# Binding an Rrf2-family regulator: a greasy patch ringed by positive charge

How does a small helical protein hold a surface that is part greasy and part charged? The target is an Rrf2 family transcriptional regulator from a Planctomycetota bacterium. Its site offers nonpolar and aromatic surface at Tyr9, Ile38, Pro39 and Phe42, positive charge at Arg2, Lys6, Arg41, Arg87 and Arg92, and a proline-rich loop from Arg87 to Val95. A binder has to cover the greasy parts without leaving charges unpaired or setting like against like.

The binder is an 86-residue minibinder that meets this site mainly through two helices. All structures and outcomes here are computed, not measured: each verdict on binding reflects how a structure prediction model scored the interface. Each mutant is built on the best design so far, and its swaps are carried forward only if it becomes the new best.

Target sequence: MRLSAKAEYACIALMELTACTGQTQPVRIKQIARTQAIPERFLVQILLALKSSGLVESTRGAQGGYKLARPPEQISLADVVDAIDGRPAPHRIPVDGVEQSTALARSLQSIWCDLARLERDYLEQTTLADALTRAQSQDAPMYQI

Starting binder sequence: SEERIRELERELEEVEREYVRVGNRLYELKDKFRDAEAKAERGEDPGGVTEEDYREYEEVFERQDRLFKRGFRLDRELDALEEEAQ

This is the structural model for those sequences.
């Protein structure tokens, strides 16, 4: 699976929203941009894509901002990557006129397909909550001083 | 230094315009693939997705990724110059 820089920052933005789940007000774009060092002009487009995919909700006005549309335990990293990168898997959608040439070549292609499936399964099983927990676990000893 | 700031602002605006244009095309292709997958899941003919569609998707995807990275660098450079002016 190819991850764009856009998809990486989308995951980071959603992890920030996950960290803010207990807040009563939606998280402002400027807060995400400043905290995660993402240029606001590109973050706007990331958030629009995530909203279009049903992963975030927005509220307008002076008290407006963004929040997750579902609990972070119900949003996988695969959901986020699909919302941003939505890359087709050629082996899932038929491609006319292409035939694999030899048994060894077909067998090797089958191995590549298995690897892609494993990668996909891992991303589907890893939620925003899991990702945030992992990040906090890695930083906990250094931040208790 | 004011002249360089104006240059970066113009470049960033151009990158943003192209980024949006390329992103719209990427969205159109993603929508086409999503429709084909939904039909396949229902046992219907997915039809209409070609090898050319996959190639264009890869090209547009890489183009958008390069534009994002360039815009990110330009924005950081602009911020640094604006801090020096303080």
């Amino acid at each position: 699976m190819r991850l764009s820089a856009k998809a990486e920052y989308a995951c980071i933005a959603l992890m920030e929203l996950t960290a803010c789940t207990g807040q009563t007000q939606p998280v402002r774009i400027k807060q995400i941009a400043r905290t995660q060092a993402i240029p606001e002009r590109f973050l706007v487009q990331i958030l629009l894509a995530l909203k279009s995919s049903g992963l975030v909700e927005s509220t307008r006005g002076a008290q407006g901002g963004y929040k997750l549309a579902r609990p972070p335990e119900q949003i996988s990293l695969a959901d986020v990557v699909d919302a941003i990168d939505g890359r087709p898997a050629p082996h899932r959608i038929p491609v006319d006129g292409v035939e694999q040439s030899t048994a060894l070549a077909r067998s090797l292609q089958s191995i590549w397909c298995d690897l892609a499936r494993l990668e996909r399964d891992y991303l589907e099983q890893t939620t925003l909550a899991d990702a945030l927990t992992r990040a906090q676990s890695q930083d906990a000893p250094m931040y208790q001083i | 230094s004011e002249e360089r700031i104006r240059e970066l602002e113009r470049e960033l605006e151009e990158v943003e315009r192209e980024y949006v244009r390329v992103g719209n095309r990427l969205y159109e292709l993603k929508d086409k693939f999503r429709d084909a997958e939904a039909k396949a899941e229902r046992g219907e003919d997915p039809g209409g997705v070609t090898e050319e569609d996959y190639r264009e998707y890869e090209e547009v995807f890489e183009r958008q990724d390069r534009l994002f990275k360039r815009g990110f660098r330009l924005d950081r450079e602009l911020d640094a110059l604006e801090e020096e002016a303080q």

## 1. What happens when Phe72 becomes histidine?

Phe72, on the binder's second helix, packs against the target's Tyr9, Ile38 and Pro39. The swap F72H keeps a ring but makes it more polar. Does the greasy patch accept it?

Prediction: F72H is predicted to destabilize the complex, so Phe72 stays. The model gives no reliable placement for His72, so its contacts cannot be read. A likely reason is that a polar ring suits this nonpolar surface poorly.

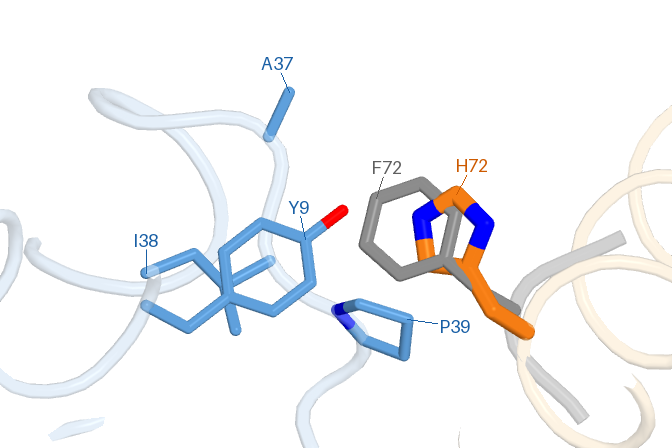
Close-up of F72H, with the old side chain in gray, the new one in orange and the target's Tyr9, Ala37, Ile38 and Pro39 in blue. Dashes in these pictures mark polar contacts in a single prediction; the text goes by what most predictions agree on, which may be fewer bonds.

## 2. Does the charge at Glu62 matter?

Glu62, on the second helix, forms a salt bridge with the target's Arg2. The swap E62K reverses its charge. What does that cost?

Prediction: E62K scores level with the best design so far, which is kept. Lys62 makes no lasting contact with the target. Losing the salt bridge might be expected to hurt, but the binder's Glu58 also pairs with Arg2 and may cushion the change.

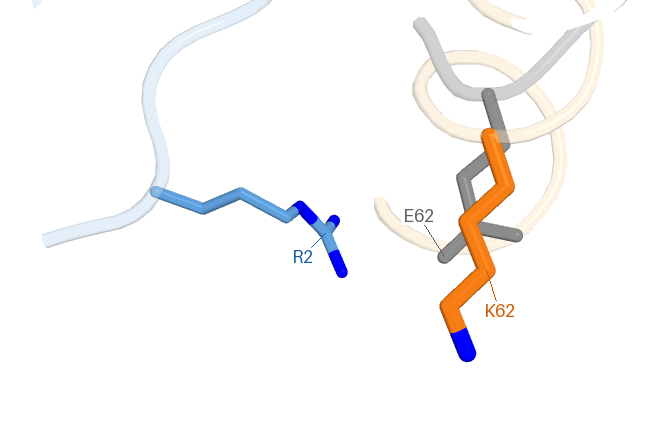
Close-up of E62K beside the target's Arg2.

## 3. Can Glu37 be shortened?

Glu37, on the first helix, only grazes the target's Ile93. The swap E37D keeps the negative charge on a shorter side chain. Is the difference felt?

Prediction: predicted affinity neither rises nor falls noticeably, and Glu37 remains. Asp37 has no stable contact with the target, and the binder's Tyr54 loses its hydrogen bond to the backbone of Ile93. Since Glu37 had so little contact to begin with, a small effect is plausible.

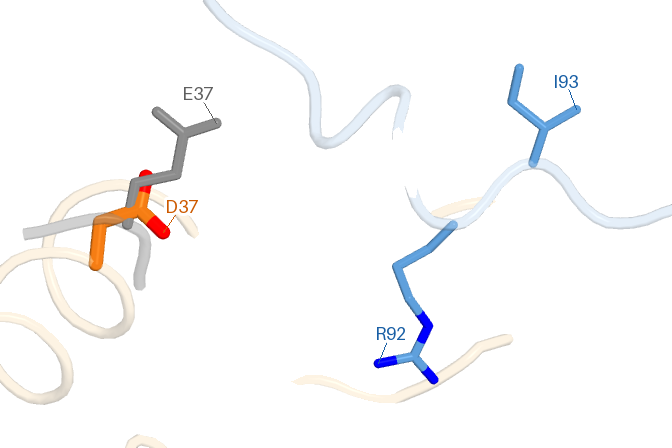
Close-up of E37D near the target's Arg92 and Ile93.

## 4. Would a large aromatic ring help at Lys69?

Lys69, on the second helix, lies against the target's small Ala5. The swap K69W brings in a much bulkier, aromatic side chain. Does it gain extra surface?

Prediction: K69W underperforms the best design so far in silico and is set aside. The model is too unsure of the mutant's pose to show what Trp69 touches. Tryptophan may simply be too large for this spot.

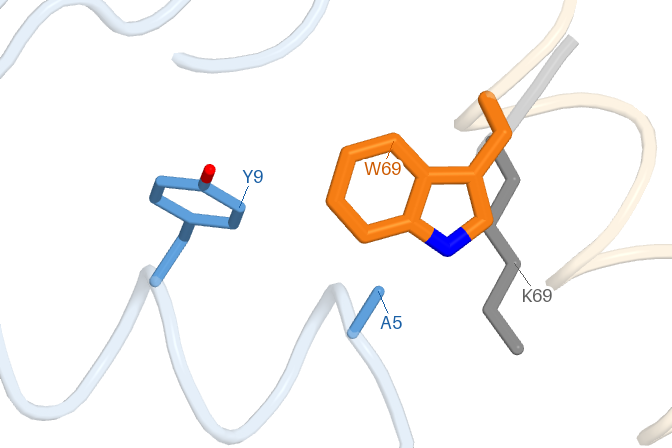
Close-up of K69W near the target's Ala5 and Tyr9.

## 5. What does a charge do at Pro46?

Pro46 sits in the loop between the binder's helices, just within reach of the target's Pro94. The swap P46R replaces it with a long, positively charged side chain. Does the edge of the interface respond?

Prediction: P46R is level with the best design so far, which does not change. Arg46 finds no dependable partner on the target, and Tyr54 again loses its hydrogen bond to the backbone of Ile93. The old contact was slight, so there was probably little to lose.

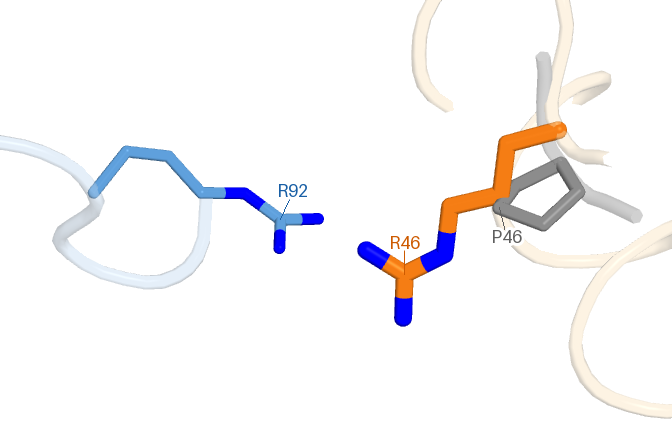
Close-up of P46R near the target's Arg92, with the old binder laid onto the new pose.

## 6. Can lysine stand in for Phe61?

Phe61, on the second helix, packs against the target's Arg2, Ser4 and Asp85. The swap F61K trades an aromatic ring for a positive charge. Can it hold the same ground?

Prediction: the F61K mutant scores below the best design so far, and Phe61 is retained. No trustworthy contacts can be assigned to Lys61. One probable cause is like charge, since lysine arrives close to Arg2.

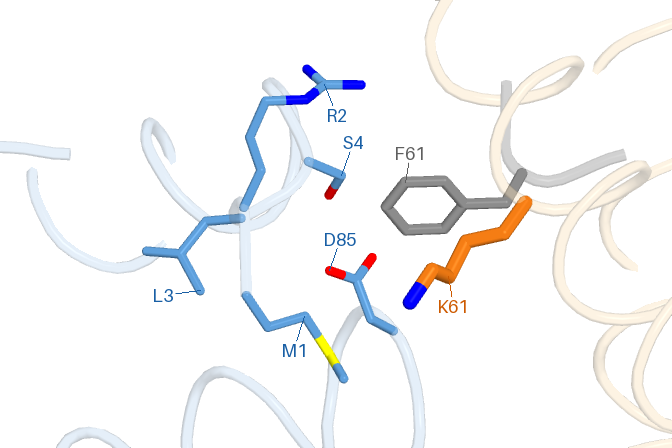
Close-up of F61K near the target's Met1, Arg2, Leu3, Ser4 and Asp85.

## 7. What if Arg34 becomes aromatic?

Arg34, on the first helix, has no steady contact with the target, although the positively charged Arg87 is nearby. The swap R34F removes the binder's charge and adds a ring. Does the loop take it?

Prediction: R34F is predicted to stabilize the complex and becomes the best design so far. Phe34 packs against the target's Arg87 and Pro90, and the binder's Glu37 gains a salt bridge with Arg87. A flat, greasy ring probably suits the proline-rich loop better than a second arginine does.

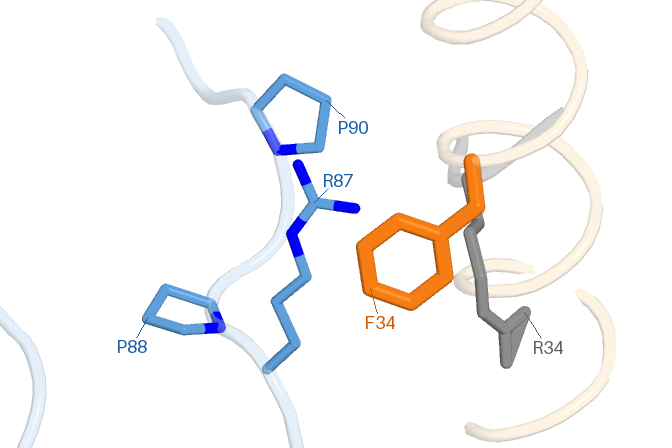
Close-up of R34F near the target's Arg87, Pro88 and Pro90, with the old binder laid onto the new pose.

## 8. Is a smaller greasy side chain enough at position 72?

Phe72 still packs against the target's Tyr9, Ile38 and Pro39. The swap F72V stays nonpolar but gives up the ring and much of the bulk. Is that a loss?

Prediction: F72V outperforms the best design so far in silico and is carried forward with R34F. Val72 packs against the target's Pro39 and Phe42. Elsewhere, Phe33 lets go of Ala89 and Asp75 of Pro39, so the contact list does not explain the gain; a compact nonpolar side chain may simply fit better.

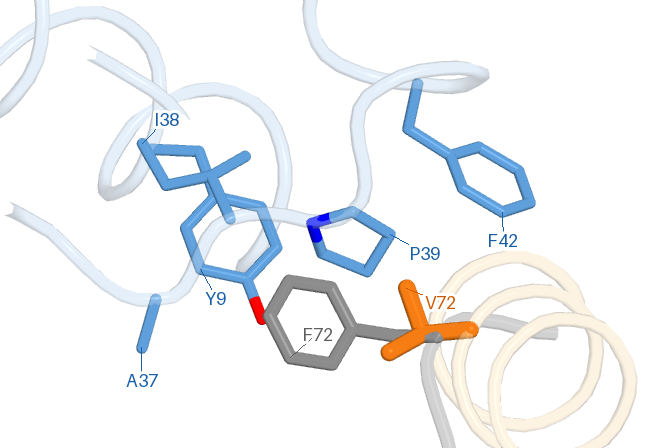
Close-up of F72V near the target's Tyr9, Ala37, Ile38, Pro39 and Phe42.

## 9. Would methionine reach further than Val72?

Val72 now rests on the target's Pro39 and Phe42. The swap V72M offers a longer, flexible nonpolar side chain. Does the extra reach pay?

Prediction: V72M is predicted to bind about as well as the best design so far, so Val72 stays. Met72 keeps both contacts and adds the target's Tyr9, while Pro46 picks up Ile93. The patch seems to tolerate either size of nonpolar, non-aromatic side chain.

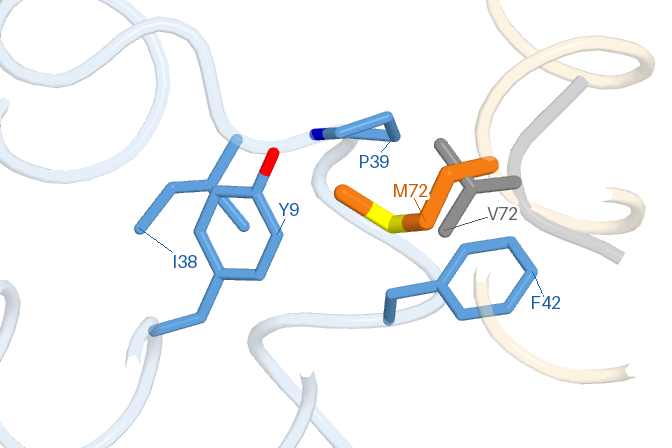
Close-up of V72M near the target's Tyr9, Ile38, Pro39 and Phe42.

## 10. Does Phe34 still matter in the new background?

Phe34 now packs against the target's Arg87, Ala89 and Pro90. The swap F34R restores the original arginine while keeping Val72. Is the ring still needed?

Prediction: predicted affinity falls, and Phe34 is kept. Arg34 has no firm hold on the target. Lys30 loses its hydrogen bond to the backbone of Arg87, and the salt bridge between the binder's Glu51 and the target's Arg92 goes too. Repulsion from Arg87 is a reasonable guess.

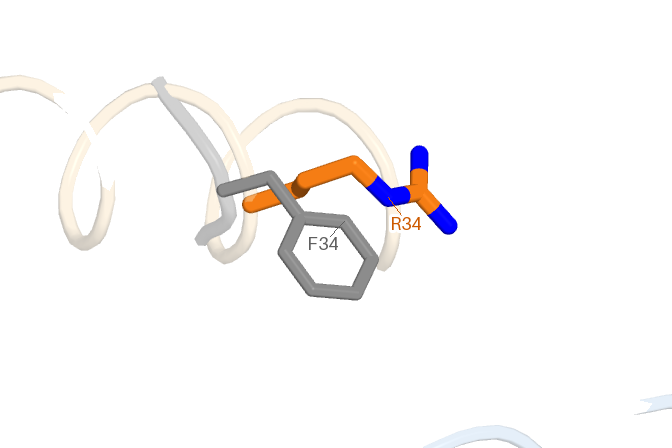
Close-up of F34R, with the old binder laid onto the new pose and no target residue close enough to be drawn.

## 11. What does Lys30 contribute?

Lys30, on the first helix, hydrogen-bonds to the backbone of the target's Asp85 and Arg87 and packs against Ala89. The swap K30D reverses its charge and shortens it. Can the site adapt?

Prediction: K30D scores far below the best design so far, and Lys30 stays. Asp30 has only a marginal contact with Arg87, while Phe34 loses Pro90 and Tyr57 loses Ala89. A negative charge near the target's Asp85 is probably unwelcome.

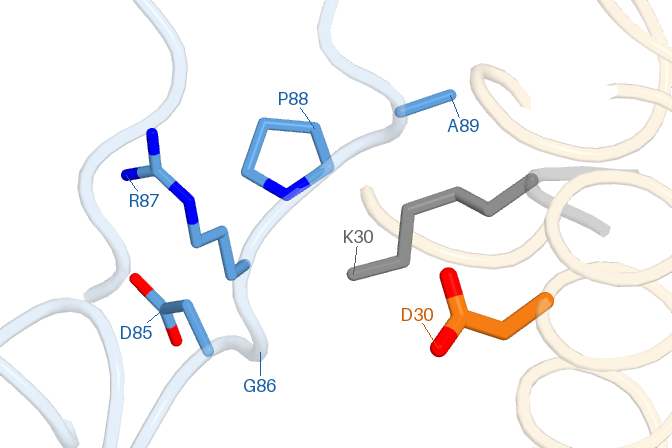
Close-up of K30D near the target's Asp85, Gly86, Arg87, Pro88 and Ala89.

## 12. Is any greasy side chain good enough at position 34?

Phe34 covers the target's Arg87, Ala89 and Pro90. The swap F34L stays nonpolar but loses the aromatic ring. Is greasiness sufficient?

Prediction: the F34L mutant is predicted to be less stable in complex, so Phe34 holds its place. Leu34 keeps no lasting contact with the target, and Lys30 loses its hydrogen bond to the backbone of Arg87. The aromatic ring itself appears to matter here.

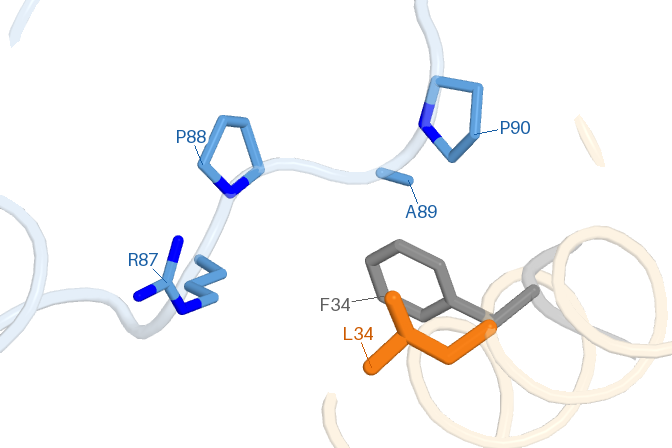
Close-up of F34L near the target's Arg87, Pro88, Ala89 and Pro90.

## 13. What if position 34 has no side chain?

The same Phe34 contacts, with the target's Arg87, Ala89 and Pro90, are at stake. The swap F34G strips the side chain away. How much rests on it?

Prediction: F34G underperforms in silico and is not adopted. Gly34 leaves the target untouched, and Lys30 again loses the backbone of Arg87. New contacts from Tyr19, Pro46 and Phe61 do not make up the difference, which fits a real role for the ring.

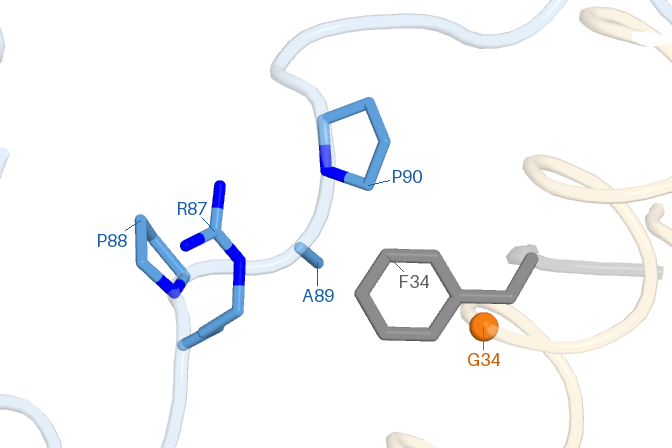
Close-up of F34G near the target's Arg87, Pro88, Ala89 and Pro90.

## 14. Does shortening Glu37 matter now?

In the current background, Glu37 packs against the target's Pro90. The swap E37D, seen earlier in the starting design, is tried again beside Phe34 and Val72. Does the context change the answer?

Prediction: this time predicted affinity is much lower, and Glu37 remains. Asp37 still packs against Pro90, but the salt bridge between Glu51 and the target's Arg92 is lost. These contacts do not clearly account for so large a drop.

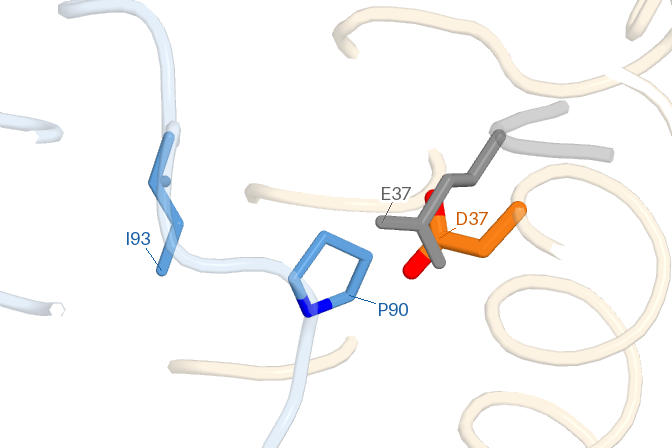
Close-up of E37D near the target's Pro90 and Ile93.

## 15. Can Glu37 lose its charge but keep its length?

This mutant has two swaps. E37Q neutralizes the side chain that packs against the target's Pro90, and L78V trims a second-helix residue that only skims Arg41. Do they shift the balance?

Prediction: the pair scores neither above nor below the best design so far, which stands. Gln37 still packs against Pro90, Val78 has no steady contact, and Pro46 gains Ile93. A negative charge at position 37 may be dispensable, though L78V could mask a small effect.

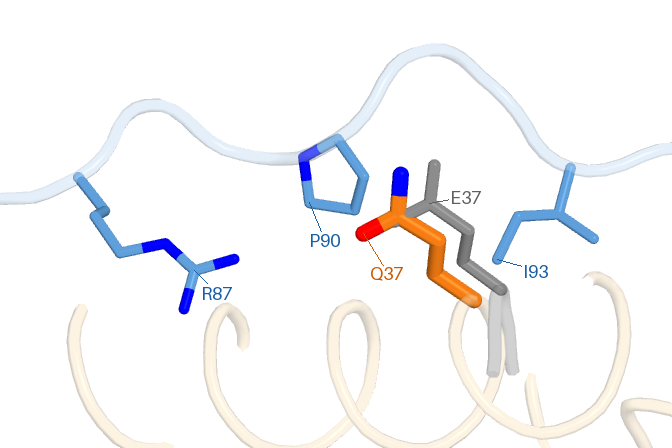
Close-up of E37Q near the target's Arg87, Pro90 and Ile93.

## 16. Can two acidic side chains be neutralized together?

Both swaps fall on the second helix. E51A removes the partner of the target's Arg92, and D75Q alters a residue that packs against Arg41 and Phe42 and forms a salt bridge with Arg41. What is the net effect?

Prediction: predicted affinity rises, and both swaps are carried forward. Ala51 makes no steady contact, whereas Gln75 packs against the target's Pro39 and Phe42 and hydrogen-bonds to Arg41. Glutamine, polar but uncharged, may suit this mixed surface, but the two swaps were never separated, so neither can claim the gain.

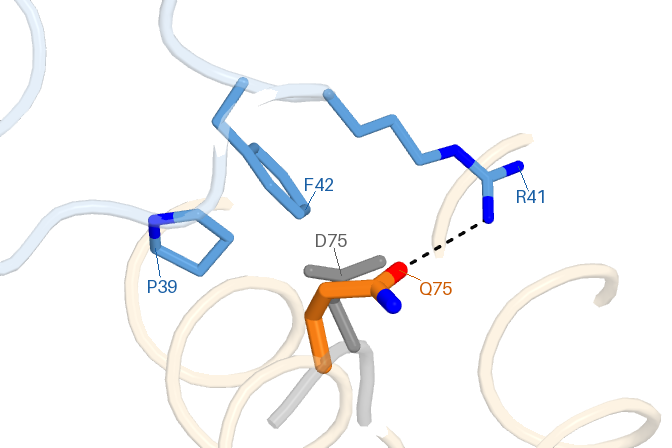
Close-up of D75Q near the target's Pro39, Arg41 and Phe42.

## Which design comes out on top?

The last mutant is the overall best. It carries R34F, F72V, E51A and D75Q, and it is predicted to bind far better than the starting design, with a confidently modelled interface.

Final binder sequence: SEERIRELERELEEVEREYVRVGNRLYELKDKFFDAEAKAERGEDPGGVTAEDYREYEEVFERQDRLFKRGVRLQRELDALEEEAQ

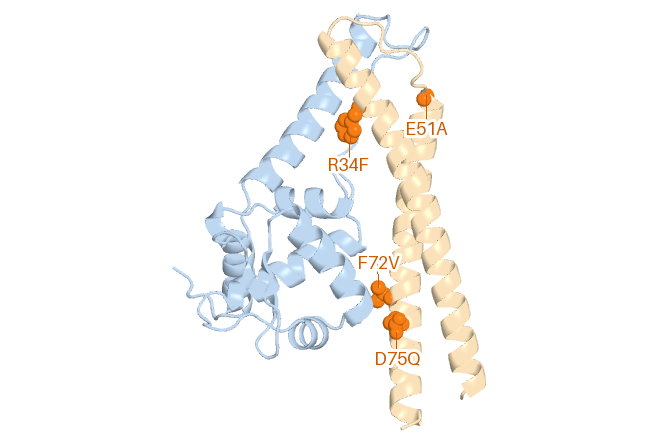
The whole final complex, with the target in pale blue, the binder in pale orange and the side chains that differ from the start as orange spheres.

## What does this target want from a binder?

Against the loop from Arg87 to Pro90, the predictions favor an aromatic ring at position 34: phenylalanine outscores arginine, leucine and glycine. Beside it, they favor lysine at position 30, which reaches the backbone of Asp85 and Arg87; an acid there is strongly disfavored.

On the patch around Pro39 and Phe42, they favor a nonpolar, non-aromatic side chain at position 72. Valine and methionine score alike, phenylalanine lower, and histidine fares worse than phenylalanine. Near Arg2 and Ser4, they favor keeping Phe61 over lysine, and near Ala5, keeping Lys69 over tryptophan.

Position 37 seems to want length more than charge, since glutamine is tolerated, but the cost of aspartate depends on the background. Positions 46 and 62 look forgiving in the single swaps tried. Gln75 is promising beside Arg41, though its share of the gain cannot be separated from that of Ala51. Phe68, Asp65 and Glu58 also touch the target in the final model, but no swap tests them.